# Fitting a minibinder to a Blastopirellula domain

The site on this carboxypeptidase regulatory-like domain-containing protein from Blastopirellula posed a mixed chemical problem. Nonpolar side chains lay among charged ones, so a binder had to cover greasy surface while accommodating charges that are costly to remove from water. Nothing here was measured; all structures and outcomes were computed.

Target sequence: MPKTNFTNRKPLCSAARSSLWVCGLLAFAGCGGSTYDVAPVKGQVTLDGEPIPQTSVMFLPDSGRPAVAITDEQGNYELAYTRDSRGAPPGIYRVEISTAALLSFPKPSDEKFPARYNTETELVYEVKDEINLIDFHLQKK

Starting binder, 68 residues: SALEIQAYKYLVYKRIAANPKYRDVAEAMARGLLLVSEIRERIKDSPELSEIFEDYVDFAGLSDDDPQ

Folding the sequences together gives this model.
């Protein structure tokens, strides 16, 4: 056969591209990925019992893409992962809650919350493969 | 929302500023002086910074000609 077109053709079957990318992944056919890409995460932030609006909630994974939310007038938030998806992938996250992150030119004195909630965060939470309701009851001290 | 984008930008800024090699990039970014393409080029040697920057660019819907 003058052309070994087949071998050429099939593995690629295009899978070729996919093979480059998919060879490393064994072509799980992405079938599971979409089901568990993100899980919804919602809740409320309070400071000494009072809901706090206009506050940044950032979920930081050990590696990979963070998720972010801003609290509304009732202190409620819902994480955003991309422009078009809401939630975060299941896993363990450090959480930073901050008012300074919303300023154009923040200074350390602009932060209203204790450092244990942001720059030295002690908040660690698990996002599970389900709807996650996670409230943050912060204290000034 | 715009506030979500701002919070994400601040995270990226902090990560760049924490590395002394890129301090000048962080300072220019804080002053609003750089395009997406300019930041991408100046941090390209750091895979870690490039990854979070690209995640921010995607989240914010920016293109190469946009200011960061």
């Amino acid at each position: 056969m003058p052309k070994t077109n087949f071998t050429n053709r099939k593995p690629l079957c295009s899978a070729a591209r996919s093979s480059l990318w998919v060879c490393g992944l064994l072509a799980f056919a992405g079938c599971g990925g979409s089901t568990y890409d993100v899980a919804p995460v919602k809740g409320q932030v309070t400071l000494d019992g009072e809901p706090i609006p206009q506050t940044s909630v950032m979920f930081l994974p050990d590696s990979g893409r963070p998720a972010v939310a801003i609290t509304d007038e009732q202190g409620n938030y819902e994480l955003a992962y991309t422009r078009d998806s809401r939630g975060a992938p299941p896993g363990i996250y450090r959480v930073e809650i901050s008012t300074a992150a919303l300023l154009s030119f923040p200074k350390p004195s602009d932060e209203k919350f204790p450092a244990r909630y942001n720059t030295e965060t002690e908040l660690v939470y698990e996002v599970k493969d389900e709807i996650n309701l996670i409230d943050f009851h912060l204290q000034k001290k | 929302s715009a506030l979500e984008i701002q919070a994400y930008k601040y995270l990226v800024y902090k990560r760049i500023a924490a590395n002394p090699k890129y301090r000048d990039v962080a300072e220019a970014m804080a002053r609003g002086l750089l395009l997406v393409s300019e930041i991408r080029e100046r941090i390209k040697d750091s895979p870690e910074l490039s990854e979070i920057f690209e995640d921010y660019v995607d989240f914010a819907g920016l293109s190469d000609d946009d200011p960061q």

Each candidate was made from the best design so far, called the parent sequence, and compared with it.

## Helices 1 and 4 across the site

Candidate 1 combined Y8H, E51Q and D58E. Binder Y8 had packed on target P66, E51 had grazed target G64, and D58 had held a salt bridge to target R65 and a backbone hydrogen bond to target R83. Were the binder to adopt these mutations, predicted binding would be about the same, so the parent stayed. H8 and E58 kept the P66 packing and salt bridge, suggesting that a ring and an acid still served, although the R83 bond disappeared.

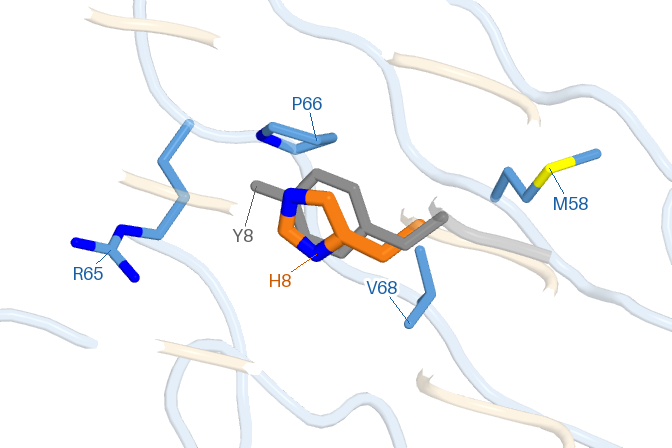
Y8H beside target M58, R65, P66 and V68, with the old side chain gray, the new one orange and target residues blue. Throughout, dashed lines are the polar contacts of just the one model drawn; some don't hold up in repeat predictions, and the text doesn't count them.

Candidate 2 carried A7G and D58N. Binder A7 had lightly touched target S56, M58, V68, I70, A101 and L102, while D58 had paired with target R65. Modelled binding deteriorated sharply, and no reliable pose emerged. Glycine may have loosened the helix, and asparagine lacked the charge for a salt bridge.

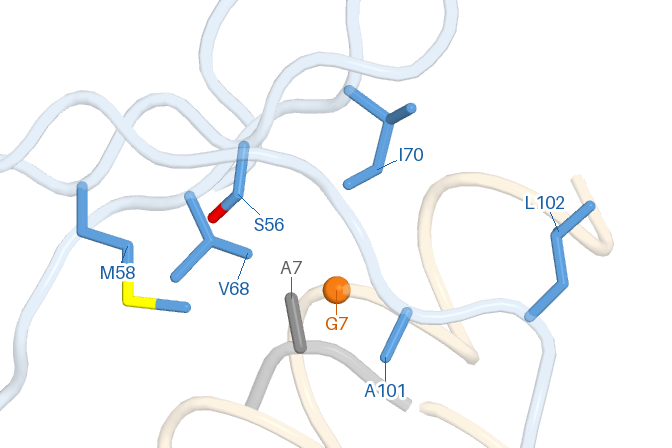
A7G among target S56, M58, V68, I70, A101 and L102.

Candidate 3 introduced L3Q, K14R and A30R. Binder L3 had packed on target I70, K14 had paired with target E96, and A30, in helix 2, had brushed target F105. The predicted outcome was a gain of affinity, and this became the parent sequence. Q3 kept I70 and hydrogen-bonded to target Q54, R14 kept the salt bridge, and R30 packed on target F105 and K107 while bonding to the F105 backbone. Long side chains with polar tips can both pack and bond, which plausibly helped, though no mutation was isolated.

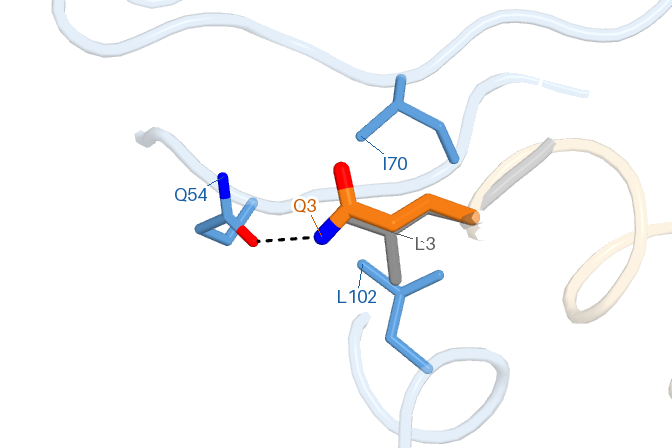
L3Q near target Q54, I70 and L102.

## Helix 1 against the target strands

Candidate 4 tested E4Y, A7P and R15M. Binder E4 had packed on target V68 and paired with target R86, A7 had lightly met the strands, and R15 had grazed target L60. With these mutations, the expected result was weaker binding. Y4 packed on target V68, A69 and A80, P7 pressed on the strands, and M15 made no lasting contact. Losing the R86 salt bridge and Q3's hydrogen bond, along with possible helix strain from proline, may have outweighed the added packing.

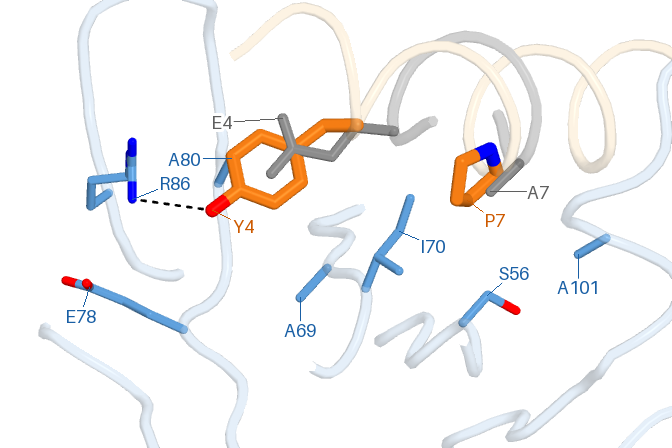
A7P and E4Y near target S56, A69, I70, A80 and R86.

Candidate 5 brought A7E, R14H and R15M. Binder A7 had faced a mostly nonpolar patch, R14 had paired with target E96, and R15 had skimmed target L60. Computed binding fell far below the parent's, with no dependable pose. Glutamate probably suited that patch poorly, and mostly neutral histidine was an unlikely partner for E96.

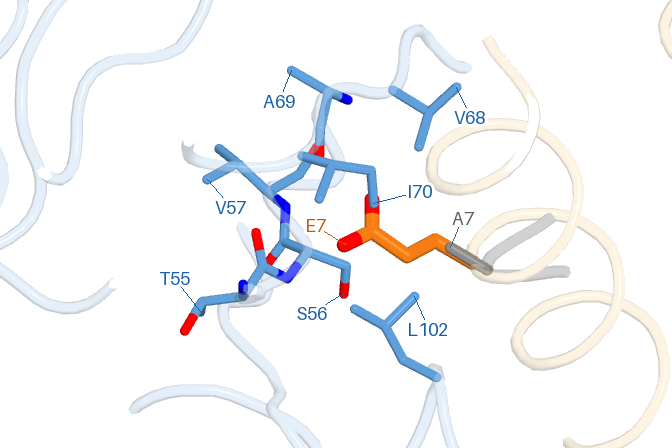
A7E laid onto the parent's pose, near target S56, V68, I70 and L102.

## Helices 2 and 4 and the target loops

Candidate 6 joined M29F and I52L, at binder positions that had lacked steady target contacts. The prediction was higher affinity, and both mutations were carried forward. L52 now packed on target P66, perhaps because leucine branches farther from the backbone than isoleucine. F29 stayed off the target, so the contacts could not explain any contribution it made.

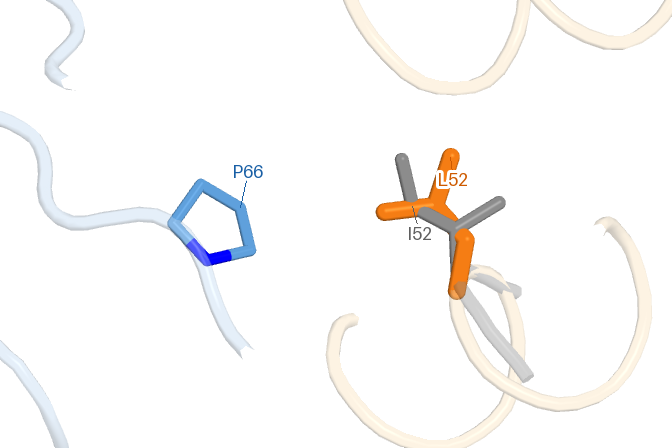
I52L beside target P66.

Candidate 7 carried E4Y, R14K and G61Y. Binder E4 had engaged target V68 and R86, R14 had met target E96 and P108, and G61 had grazed target R83. Were these adopted, the predicted result would be a loss of binding. K14 kept both contacts and Y61 still only grazed R83. Y4 spread over target V68, A69, I70 and A80 but gave up the salt bridge, a likely cost, and binder D58 lost its bond to R83.

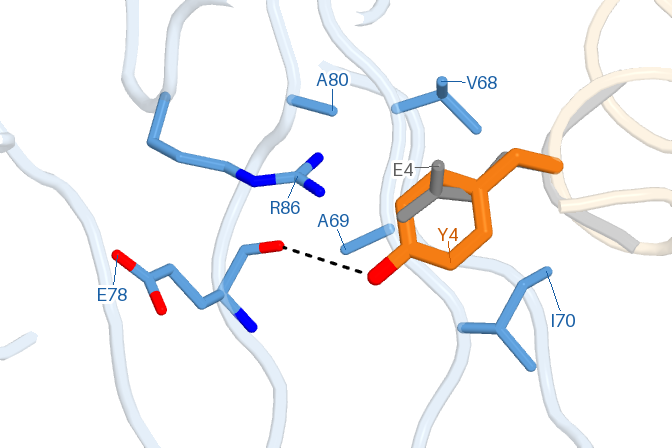
E4Y near target V68, A69, I70, A80 and R86.

## The aromatic residues and their neighbors

Candidate 8 combined Q3F, A7L and F59Y. Binder Q3 had bonded to target Q54 and packed on I70 and L102, with A7 nearby, while F59 had rested on target V68, A80, Y81 and T82. Modelled binding deteriorated greatly. F3 kept only I70, Y59 lost V68, and binder Q6 lost its hydrogen bonds to the backbone of target L102 and L103. L7 packed where alanine had barely reached, and may have wedged the helix away.

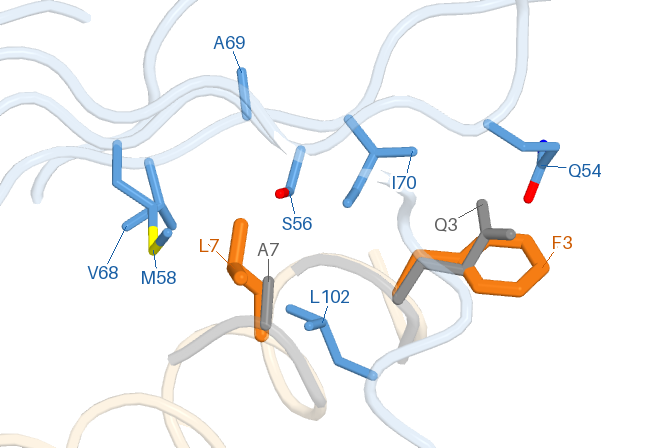
A7L and Q3F near target Q54, S56, M58, V68, I70 and L102.

Candidate 9 introduced Q6R, Y8W and K9R. Binder Q6 had packed on target L102 and bonded to the L102 and L103 backbone, Y8 had packed on target P66, and K9 had lacked steady contacts. The predicted outcome was improved affinity, making this the parent sequence. R6 kept only the packing and R9 stayed clear, but W8 covered target R65, P66 and V68. Its broader ring seemed the likeliest source of the gain.

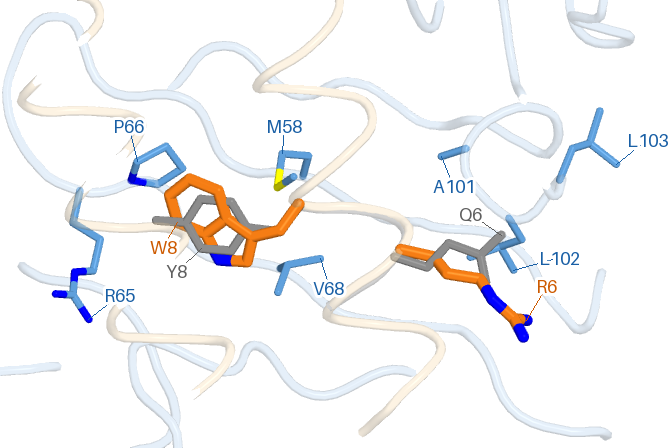
Y8W and Q6R near target R65, P66, V68, L102 and L103.

Candidate 10 paired L52F with F59D. Binder L52 had packed on target P66, and F59 on target V68 and A80 through T82. With this pair, the expected result was much weaker binding. F52 kept P66, while D59 abandoned the patch for a salt bridge to target R65, which binder D58 lost. The design apparently surrendered nonpolar packing merely to relocate a charge pair.

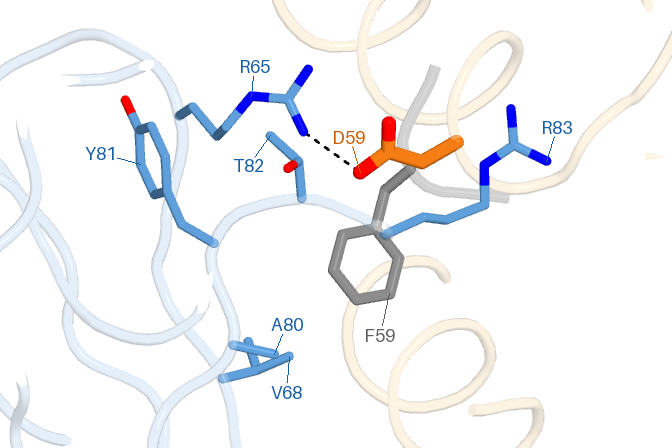
F59D near target R65, V68, A80, Y81 and T82.

Candidate 11 tested E4Y, A7P and L11K. Binder E4 had paired with target R86, A7 had brushed the strands, and L11 had packed on target M58, L60 and P66. Computed binding dropped steeply. Y4 and P7 added packing, but the R86 pair and Q3's hydrogen bond vanished. K11 reached target E96 and lost P66, possibly paying to place a charge beside greasy residues.

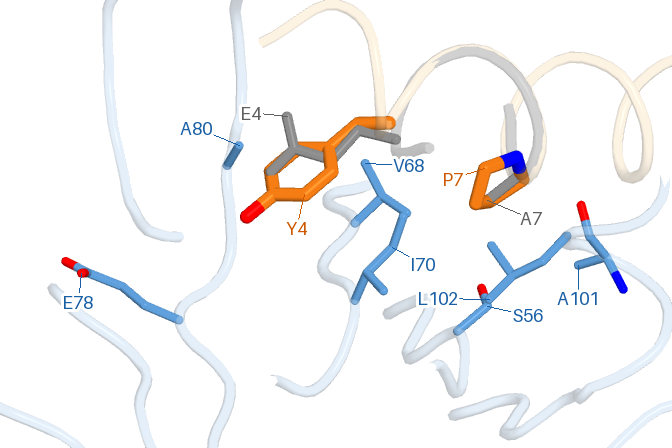
A7P and E4Y near target S56, V68, I70, A80 and L102.

Candidate 12 brought A7W, W8V and F59L. Binder A7 had sat close to the strands, W8 had covered target R65, P66 and V68, and F59 had covered the patch around target A80. The prediction was a large loss of affinity, without a credible pose. Crowding at position 7 and the removal of rings at 8 and 59 were all plausible causes.

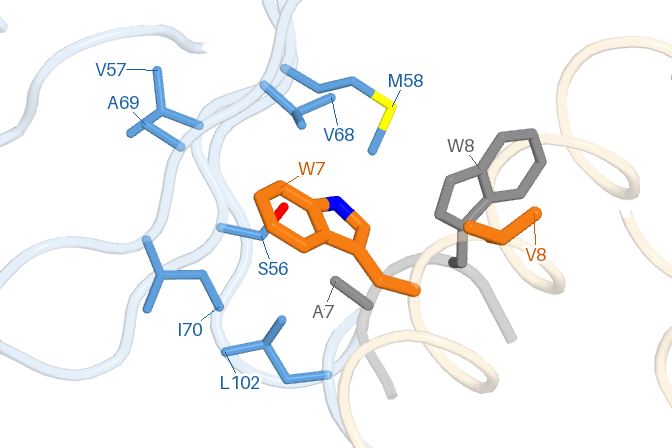
A7W and W8V near target S56, M58, V68, I70 and L102.

Candidate 13 carried I5L, W8L and F59W. Binder I5 had lacked steady contacts, while W8 and F59 had both packed around target V68. Were these adopted, predicted binding would be far poorer. L5 stayed clear, and L8 only skimmed target M58 and P66. W59 kept phenylalanine's contacts and added target R83, so lost coverage at position 8 was the more visible explanation.

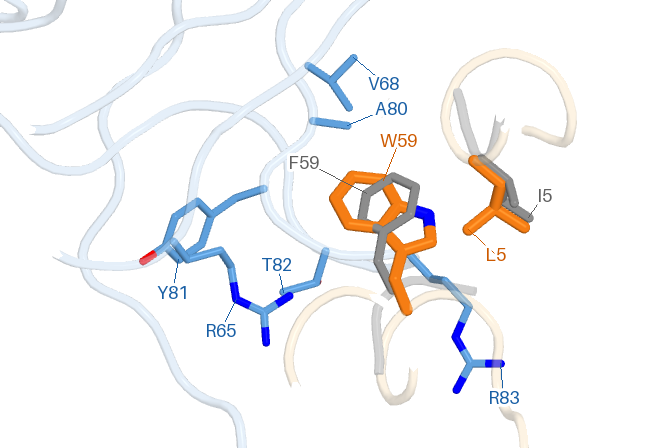
F59W and I5L, with target V68, A80, Y81, T82 and R83.

Candidate 14 combined E4D, R6I and F59Q. Binder E4 had engaged target V68 and R86, R6 had packed on target L102, and F59 had lain on the A80 patch. Modelled binding deteriorated severely, and the binder docked differently. D4 paired with target R65, I6 met target M58, V68 and I70, and Q59 had no stable contact. Losing the phenylalanine may have freed the binder to move.

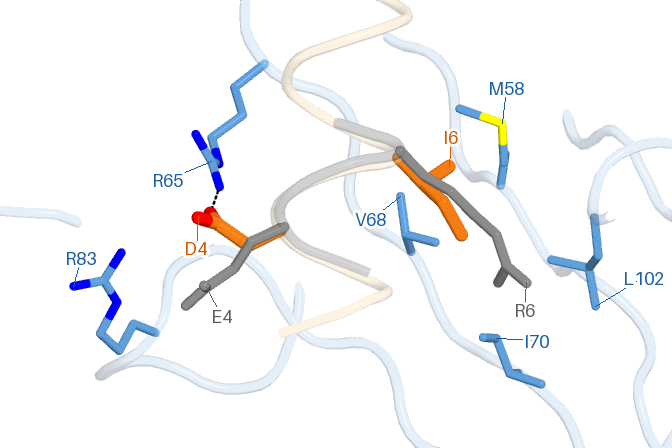
R6I and E4D, with the old binder laid onto the new pose, near target M58, R65, V68 and I70.

Candidate 15 paired W8Y with E27L. Binder W8 had spanned target R65, P66 and V68, whereas E27 had lacked steady contacts. The predicted outcome was lower affinity. Y8 reached only P66, L27 stayed clear, and binder R30 lay near like-charged target K107. This supported the value of the larger ring, though E27L could have contributed.

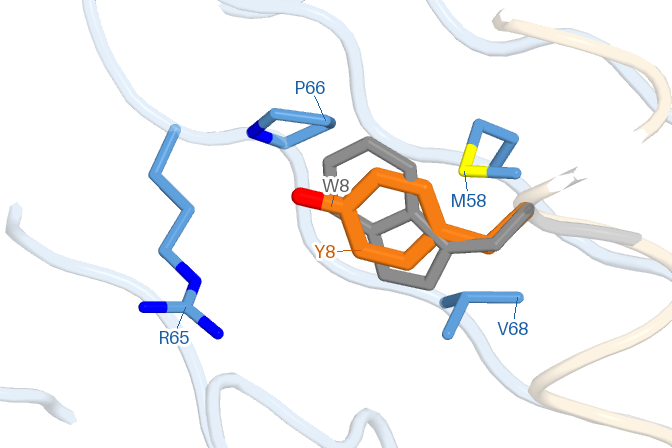
W8Y near target M58, R65, P66 and V68.

## Polar and aromatic contacts along the helices

Candidate 16 introduced R6M and R14Y. Binder R6 had packed on target L102, and R14 had paired with target E96 while touching T119. With these mutations, the expected result was a major loss of binding. M6 and Y14 preserved the packing, leaving the missing salt bridge as the likeliest cause.

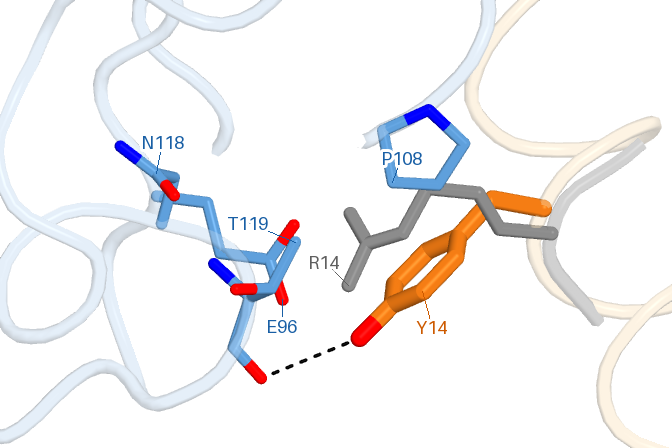
R14Y near target E96, P108, N118 and T119.

Candidate 17 tested Y13Q and R15M. Binder Y13 had grazed target P106, K107 and P108, and R15 had sat near like-charged target R94. Computed binding fell far short of the parent's. The pose shifted, Q13 made no steady contact, and M15 packed on target P66 while binder W8 left it. Those slight original contacts did not readily explain so large an effect.

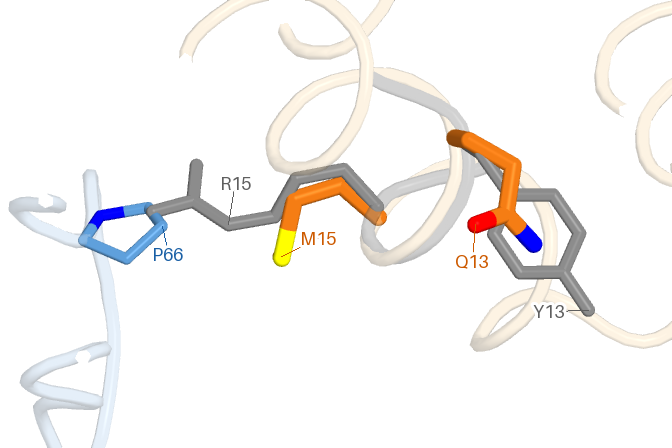
R15M and Y13Q, with the old binder laid onto the new pose, near target P66.

Candidate 18 joined E4Q and F59Q. Binder E4 had engaged target V68 and R86, and F59 had covered the A80 patch. The prediction was much lower affinity. Q4 bonded to the V68 backbone, while Q59 bonded to target R65 and packed only on target T82. These hydrogen bonds seemed poor substitutes for a salt bridge and aromatic packing.

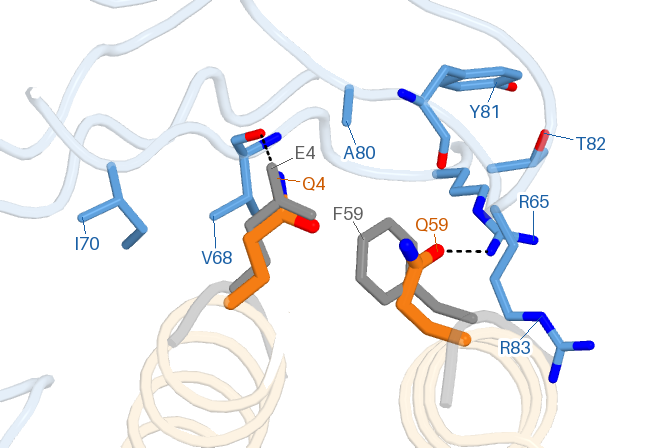
F59Q and E4Q near target R65, V68, A80, Y81 and T82.

Candidate 19 carried Y10L, R14K and F59E. Binder Y10 had packed on target A101, P106 and K107, R14 had paired with target E96, and F59 had rested on the A80 patch. Were these adopted, predicted binding would suffer greatly, and no trustworthy pose was found. Lysine had paired with E96 before, so the lost rings were the stronger suspects.

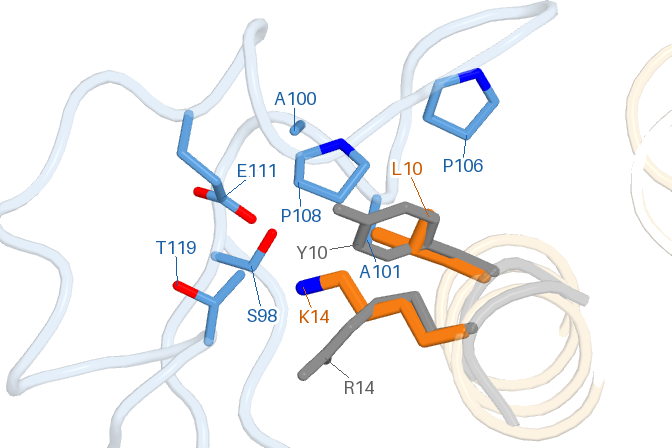
Y10L and R14K laid onto the parent's pose, near target A101, P106, P108 and T119.

## The whole interface

Candidate 9 was the best design overall, carrying L3Q, Q6R, Y8W, K9R, K14R, M29F, A30R and I52L. Its interface was modelled with confidence, and its predicted binding far exceeded that of the start.

Final binder: SAQEIRAWRYLVYRRIAANPKYRDVAEAFRRGLLLVSEIRERIKDSPELSELFEDYVDFAGLSDDDPQ

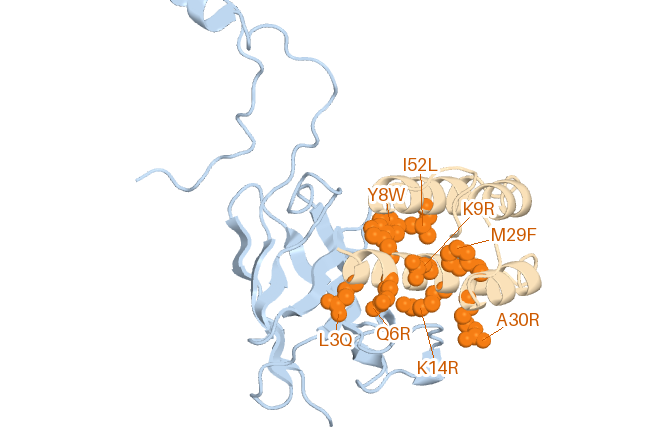
The final complex, with the target pale blue, the binder pale orange and side chains that differ from the start as orange spheres.

Because mutations always came in groups, preferences at single positions remained inferences. The predictions favored a nonpolar center, with binder W8 over target R65, P66 and V68, F59 on target V68 and A80 through T82, L11 on target M58, L60 and P66, and L52 on target P66. Binder Y10 covered target A101, P106 and K107. Around these, the predictions favored acids at binder positions 4 and 58 for target R86 and R65, a positive charge at 14 for target E96, and long hydrogen-bonding side chains at 3 and 30 for target Q54 and the F105 backbone.

They argued against shrinking W8, trading salt bridges for packing, or putting a charge at position 11. Every candidate that replaced binder A7, F59 or R15 was predicted to bind worse, despite R15's like-charged neighbor. Position 7 in particular seemed to need a small, helix-friendly side chain, so its light contacts were no invitation to add bulk.